Side-chain substitutions in a minibinder against an OsmC family peroxiredoxin

The target was a bacterial peroxiredoxin of the OsmC family, with the sequence: MGIKLEYLEDLRFRAYSDENNGYSILLDTSKESGGSGEGMRPMDLILISLAGCSSMDIISILRKKRQNIIDYNVSVAGEKADTHPRAFTKITIIYTIRGKNIEEQAVKRAIELSKDKYCSVWAMLKDTIDIEWSYRIENC

Its binding site was largely helical and rich in lysine and arginine. The starting design was a three-helix minibinder of 66 residues: GPSQAEVDAAYDLFADLLEEDLEPSATTLDDYDVEFARALGALQGFSREVSEAMIEQFREYLRARA

The predicted pose of the binder on its target:
Amino acid sequence: MGIKLEYLEDLRFRAYSDENNGYSILLDTSKESGGSGEGMRPMDLILISLAGCSSMDIISILRKKRQNIIDYNVSVAGEKADTHPRAFTKITIIYTIRGKNIEEQAVKRAIELSKDKYCSVWAMLKDTIDIEWSYRIENC
Amino acid sequence: GPSQAEVDAAYDLFADLLEEDLEPSATTLDDYDVEFARALGALQGFSREVSEAMIEQFREYLRARA
């Protein structure tokens, strides 16, 4: 498993995944930090990887539990330390599940199983970052 | 065939979850539970062959407990 990073210009790079056969993402930084604002920031990828990894677990488990999901959304935000290198000290994840007859205990169980057992990104981050999670259920 | 060590690892990881929400008297897995086991097995890095062997081992467990 690996990736290649190629320099483009300024603070822009393109990252390729060896396993996704040519899929790529564009990296940049904000205009305030001297970039063009036309790509994902490296710190955004940490948040995305946690949300994505946990969500793959959660969706799979909720389908196994026969939950009728119509929409699935995740909001993730990070708080950085005041001192350099300004690493994340806290991440807050909010899972919003909309569907028909969604059971709260199924949602809570799915998140807990991902957090405690299946999500490798969560396991990598939890000893250095305070990760708080919550969920919202919107039954229709 | 798949390594028994890998099959055992997958079984240890998923058996309790597979059994969760099954009726106590269930003797089979439906297509829904099988698809779940395949999907989560893939997400955890197990080959399809390992996941299928783990599923069959779980089916044997269900038959034996009946």

Every structure and change in binding described here was a presumably reasonable estimate from structure prediction, and none was measured. Each mutant was made from, and compared with, the best design so far, termed the incumbent.

D21S replaced a binder loop aspartate that formed a salt bridge with target K65. According to the model, it probably lowered affinity. The serine could not be placed reliably, so loss of the charge pair was only a tentative explanation.

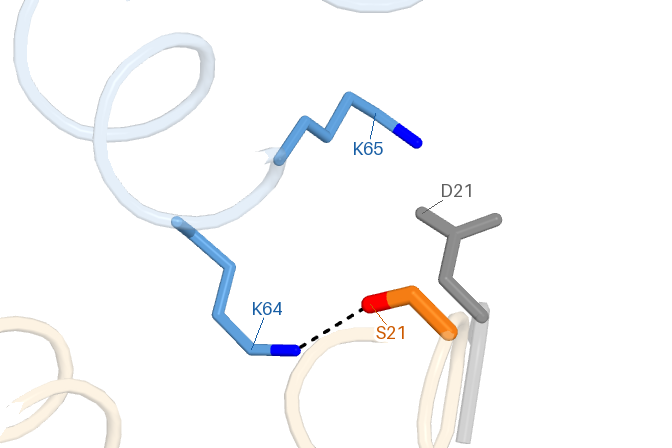
D21S near target K64 and K65, with the old side chain gray, the new one orange and target residues blue. Only one of the repeated predictions is pictured each time, with dashes for its possible hydrogen bonds; the text counts only contacts that most of the models share.

Q4E altered a position in the binder's first helix that had no lasting contact with the target. Predicted binding stayed about the same, and the incumbent was kept. The glutamate likewise found no steady partner, although some contacts shifted elsewhere.

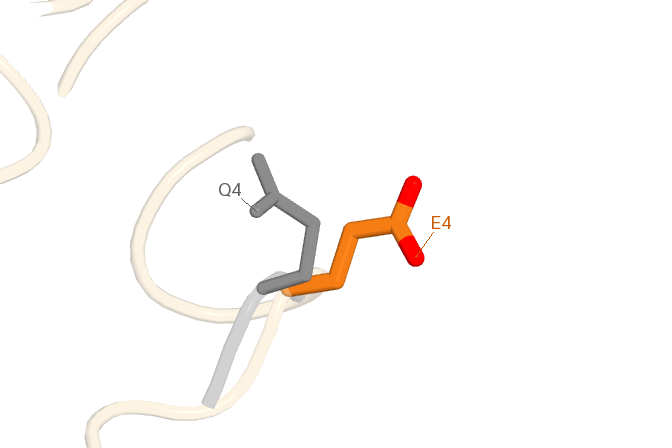
Q4E, with no target residue near enough to be drawn.

F14I exchanged a first-helix phenylalanine that rested against target Y118. Carrying it, the binder was improved in predicted binding and became the incumbent. The isoleucine only grazed Y118, but binder L18 gained a backbone hydrogen bond to target K64. The smaller side chain may have let the helix settle more favorably.

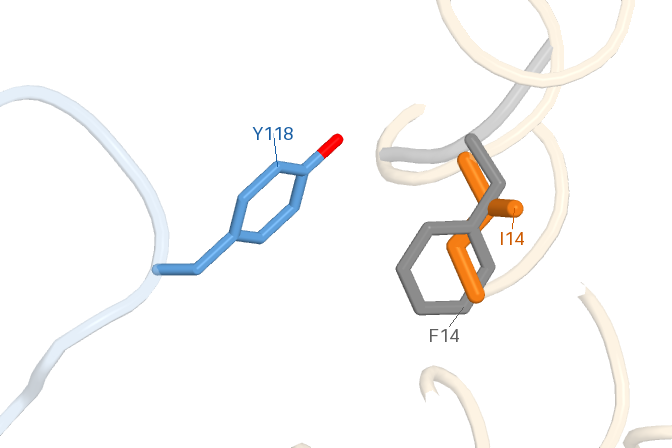
F14I beside target Y118.

L17F and F36I were introduced together. Binder L17 had packed against target I61, L113 and Y118 and made a backbone hydrogen bond to K64, while F36, in the binder's second helix, lay against target S60, I61 and K64. Given both, the binder was expected to bind far worse. F17 touched only target I61 and K64, and I36 only R63 and K64, suggesting poorer coverage of the nonpolar surface, though neither could be blamed alone.

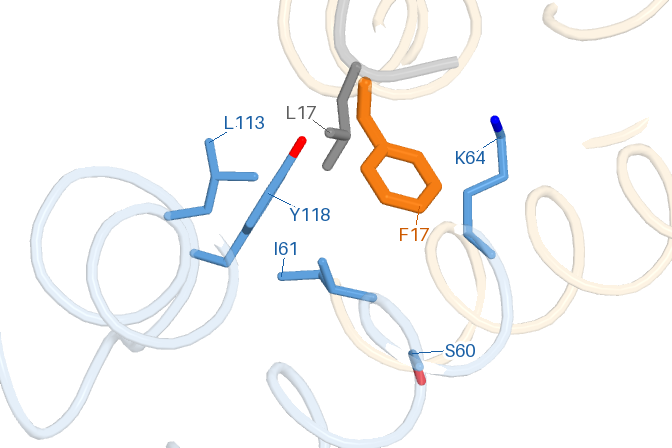
L17F among target S60, I61, K64, L113 and Y118.

L13F enlarged a first-helix leucine that met target K117 and Y118 through packing and backbone hydrogen bonds. The modelled effect was unfavorable. Phenylalanine kept those contacts, but binder L17 lost its hydrogen bond to target K64, and binder E35 its salt bridge to target R63. Accommodating the ring may have displaced other parts of the interface.

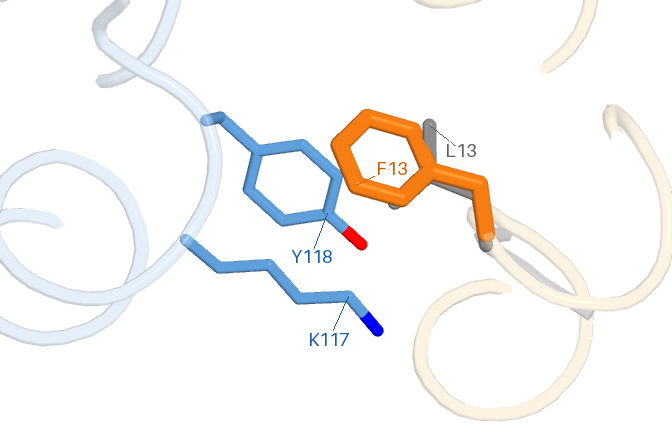
L13F against target K117 and Y118.

A39T and L40M changed neighbors in the second helix, where the alanine brushed target S60 and the leucine packed against target Y118. The resulting complex was predicted to be tighter, and both were carried forward. Threonine remained marginal to S60, whereas methionine reached target I61 as well as Y118. Its flexible chain plausibly filled that space better, although the two contributions were not separated.

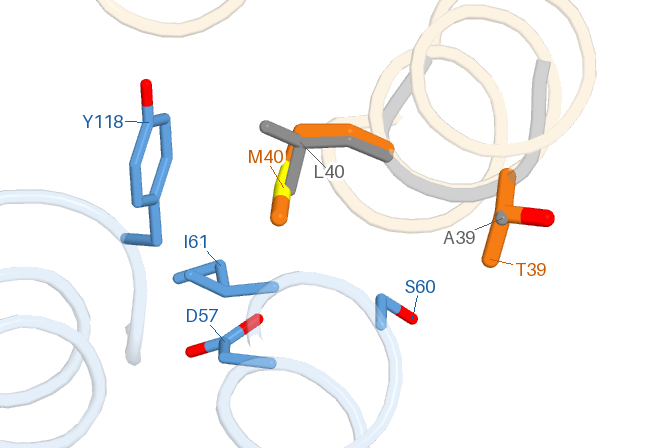
L40M and A39T with target D57, S60, I61 and Y118.

L43S shortened a second-helix leucine that leaned on target M56. The model indicated a probable fall in affinity. Serine made only glancing contact with target D57 and was presumably too small and polar to cover the methionine.

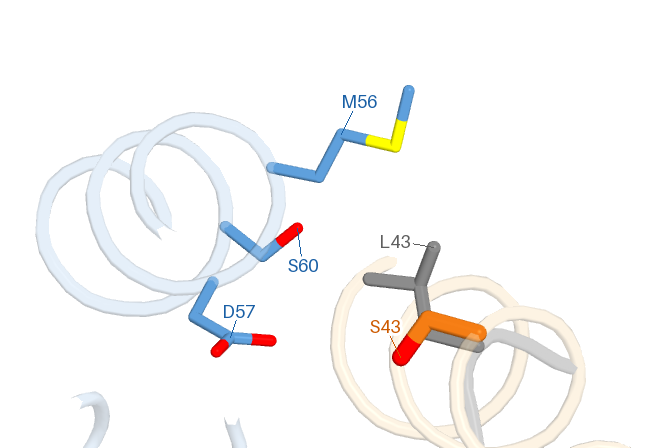
L43S near target M56, D57 and S60.

D30T and R59K replaced, respectively, a loop aspartate paired with target R66 and a third-helix arginine with no stable target contact. Computed binding went down. T30 scarcely reached R66, binder D33 also lost its salt bridge to that arginine, and binder K59 remained unengaged. The lost charge pairs seemed the likelier cause, but neither substitution was tested alone.

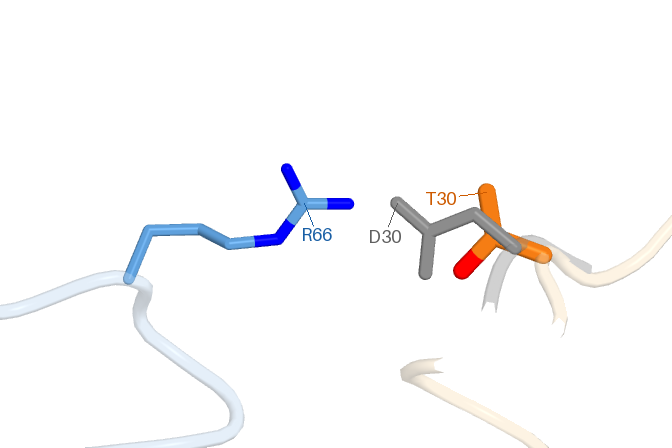
D30T beside target R66.

Y32D put an acid in place of a second-helix tyrosine lying against target R63 and R66. Relative to the incumbent, this mutant was impaired in predicted binding. Aspartate formed a salt bridge with R66 but left R63, suggesting that another charge pair could not replace the ring's broad packing.

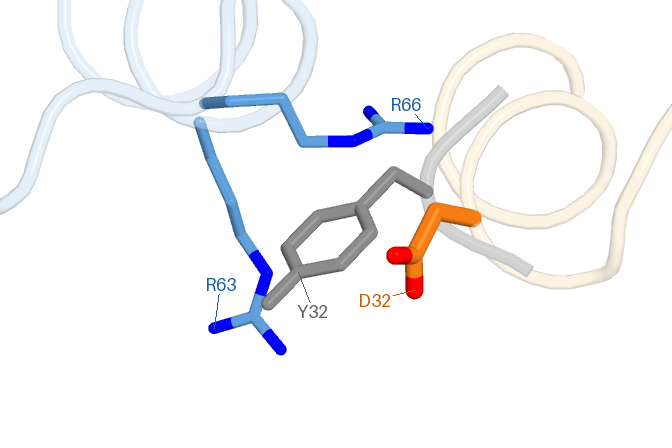
Y32D with target R63 and R66.

E20Q and F36W were combined. Binder loop residue E20 had formed salt bridges with target K65 and R109 and a backbone hydrogen bond to K64, while binder F36 covered target S60, I61 and K64. With this pair, the binder was predicted to bind much less well. Glutamine retained only faint contact with K65, and binder D21 also lost its bridge there. Tryptophan hydrogen-bonded to S60 but left I61, so both electrostatics and packing may have suffered.

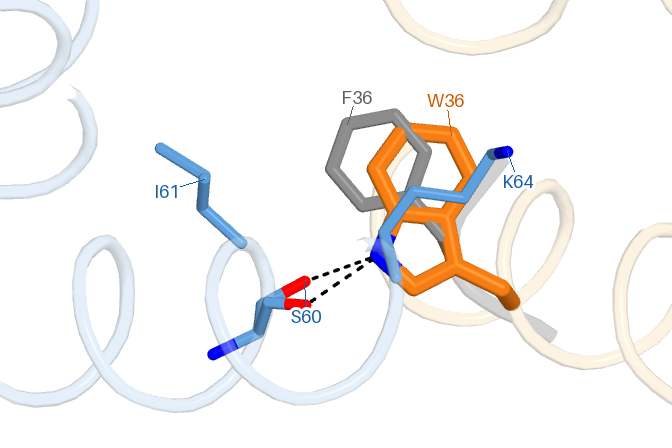
F36W among target S60, I61 and K64.

L13Y placed a phenol where the binder's leucine met target K117 and Y118. The computed effect was strongly unfavorable. Tyrosine preserved the local contacts and added a hydrogen bond to the K117 backbone, but binder M40 parted from target I61. As with phenylalanine, aromatic bulk seemed poorly tolerated, though the contacts did not explain the size of the loss.

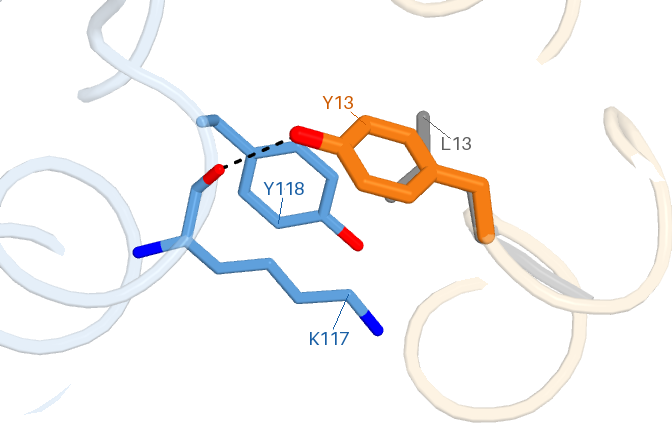
L13Y against target K117 and Y118.

L43F introduced a ring at the binder position facing target M56. The modelled complex was likely looser than the incumbent's. Phenylalanine still touched M56, but binder M40 lost target I61. Together with the serine result, this suggested a preference for a nonpolar side chain of moderate size.

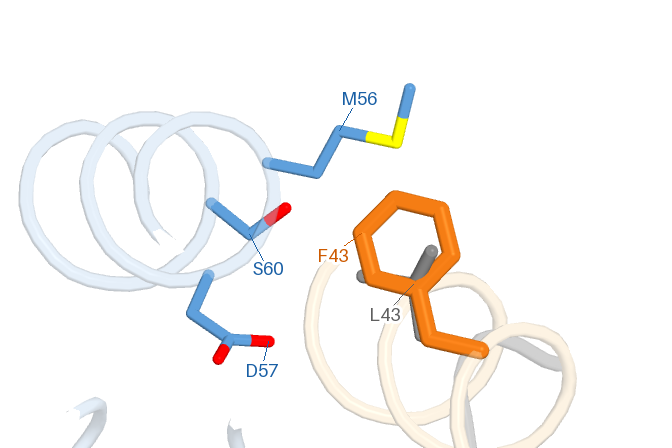
L43F near target M56, D57 and S60.

Q44V replaced a second-helix glutamine that packed against target Y118 and hydrogen-bonded to its backbone. By the model's estimate, it probably reduced affinity. Valine kept the packing but had no amide to supply the bond, which plausibly accounted for the difference.

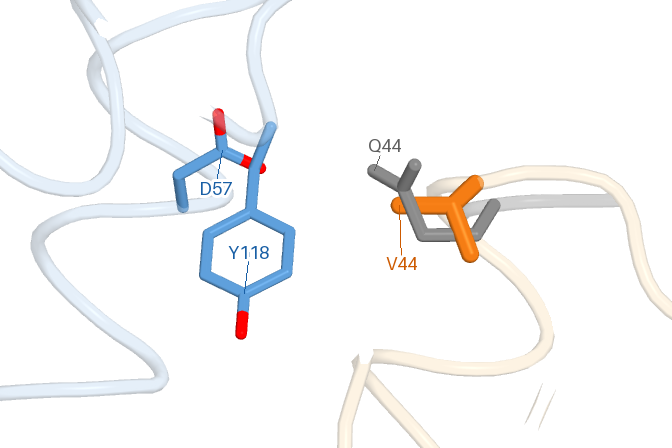
Q44V with target D57 and Y118.

F36I, now alone, removed the binder ring spanning target S60, I61 and K64. Predicted binding fell. Isoleucine retained only K64, while binder L17 and M40 lost target L113 and I61, respectively. A short, branched side chain apparently could not reproduce the ring's fit.

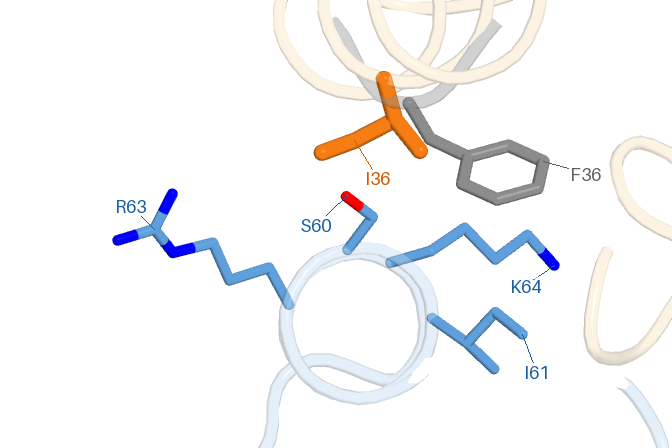
F36I among target S60, I61, R63 and K64.

L17V and L43N replaced two binder leucines, the first packed against target I61, L113 and Y118, the second against target M56. Bearing both, the binder was weaker in computed binding. Valine no longer reached I61, and asparagine traded packing on M56 for a hydrogen bond to its backbone. Either loss of nonpolar contact could have contributed.

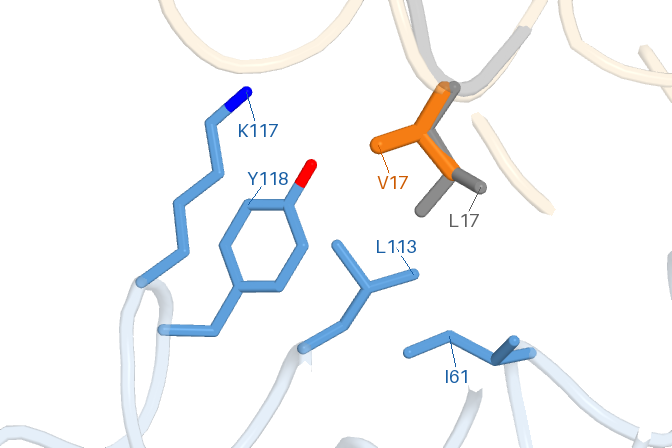
L17V with target I61, L113, K117 and Y118.

E20R reversed the charge of the loop residue bridging target K65 and R109. So altered, the binder was expected to bind far more weakly. Arginine lost both salt bridges and the backbone hydrogen bond to target K64, and lay against R109, where like charges presumably repelled.

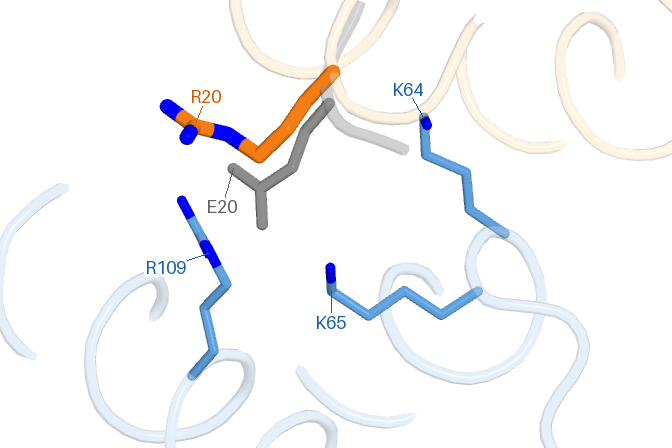
E20R near target K64, K65 and R109.

L18W and T39W replaced a first-helix leucine whose backbone bonded to target K64 and the threonine that skimmed target S60. The predicted effect was markedly unfavorable. W39 packed against target S60 and R63, but W18 hardly met K64. Binder E20 also lost its hydrogen bond to K64, and binder L13 its packing on target K117. One or both indoles may have unseated the binder, despite a new salt bridge from its D21 to target K64.

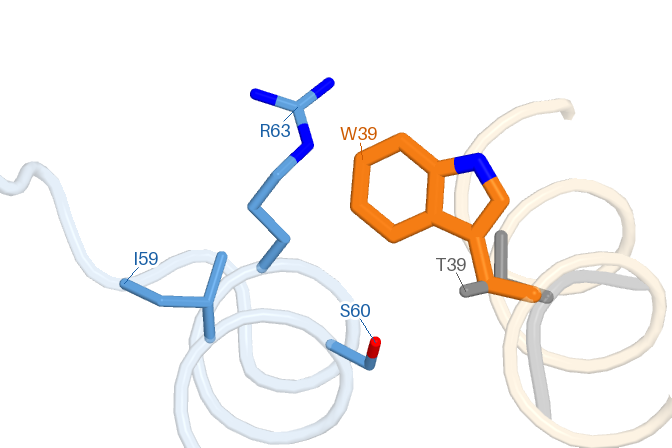
T39W beside target I59, S60 and R63.

L17D put a charge in place of the leucine that contacted target I61, K64, L113 and Y118. The complex was predicted to be tighter, and the mutant became the incumbent. Aspartate gave up I61 and the backbone bond to K64 but still packed against L113 and Y118, adding a salt bridge to target K117 and a hydrogen bond to Y118. These polar partners apparently outweighed the losses at a position that had looked hydrophobic.

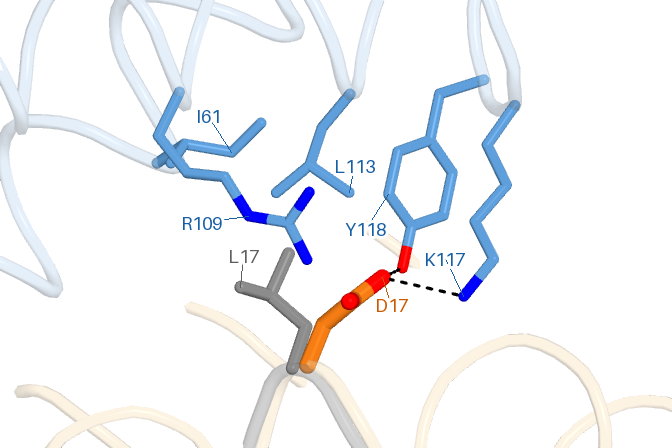
L17D among target I61, R109, L113, K117 and Y118.

The best design overall thus carried F14I, L17D, A39T and L40M, and was predicted to bind far better than the starting design, through a confidently modelled interface. Its sequence was: GPSQAEVDAAYDLIADDLEEDLEPSATTLDDYDVEFARTMGALQGFSREVSEAMIEQFREYLRARA

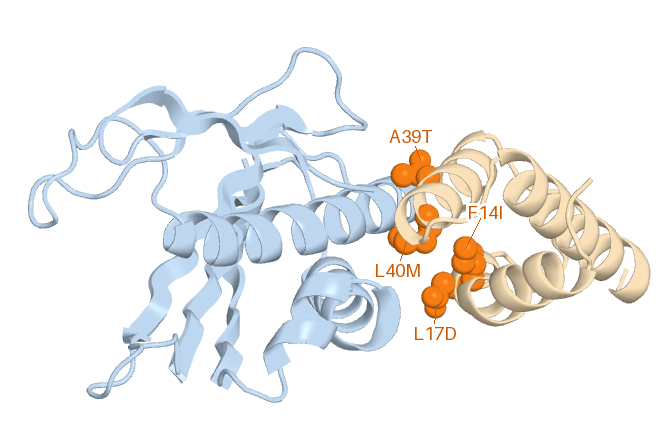
The final complex, with the target pale blue, the binder pale orange and the substituted side chains as orange spheres.

Taken together, the predictions favored a binder that met the target's basic residues with acids: D17 for target K117, E20 for K65 and R109, D21 for K65, and probably D30 and D33 for R66. They also favored closely fitted packing, with binder F36 and M40 on target I61, L13 on K117 and Y118, L43 on M56, and the ring of Y32 across R63 and R66. The amide of binder Q44 suited the backbone of target Y118, and isoleucine was preferred to phenylalanine at binder position 14. On the binder, the predictions argued against positive charge at 20, aromatic rings at 13 or 43, small polar residues at 43, isoleucine at 36, and paired tryptophans at 18 and 39.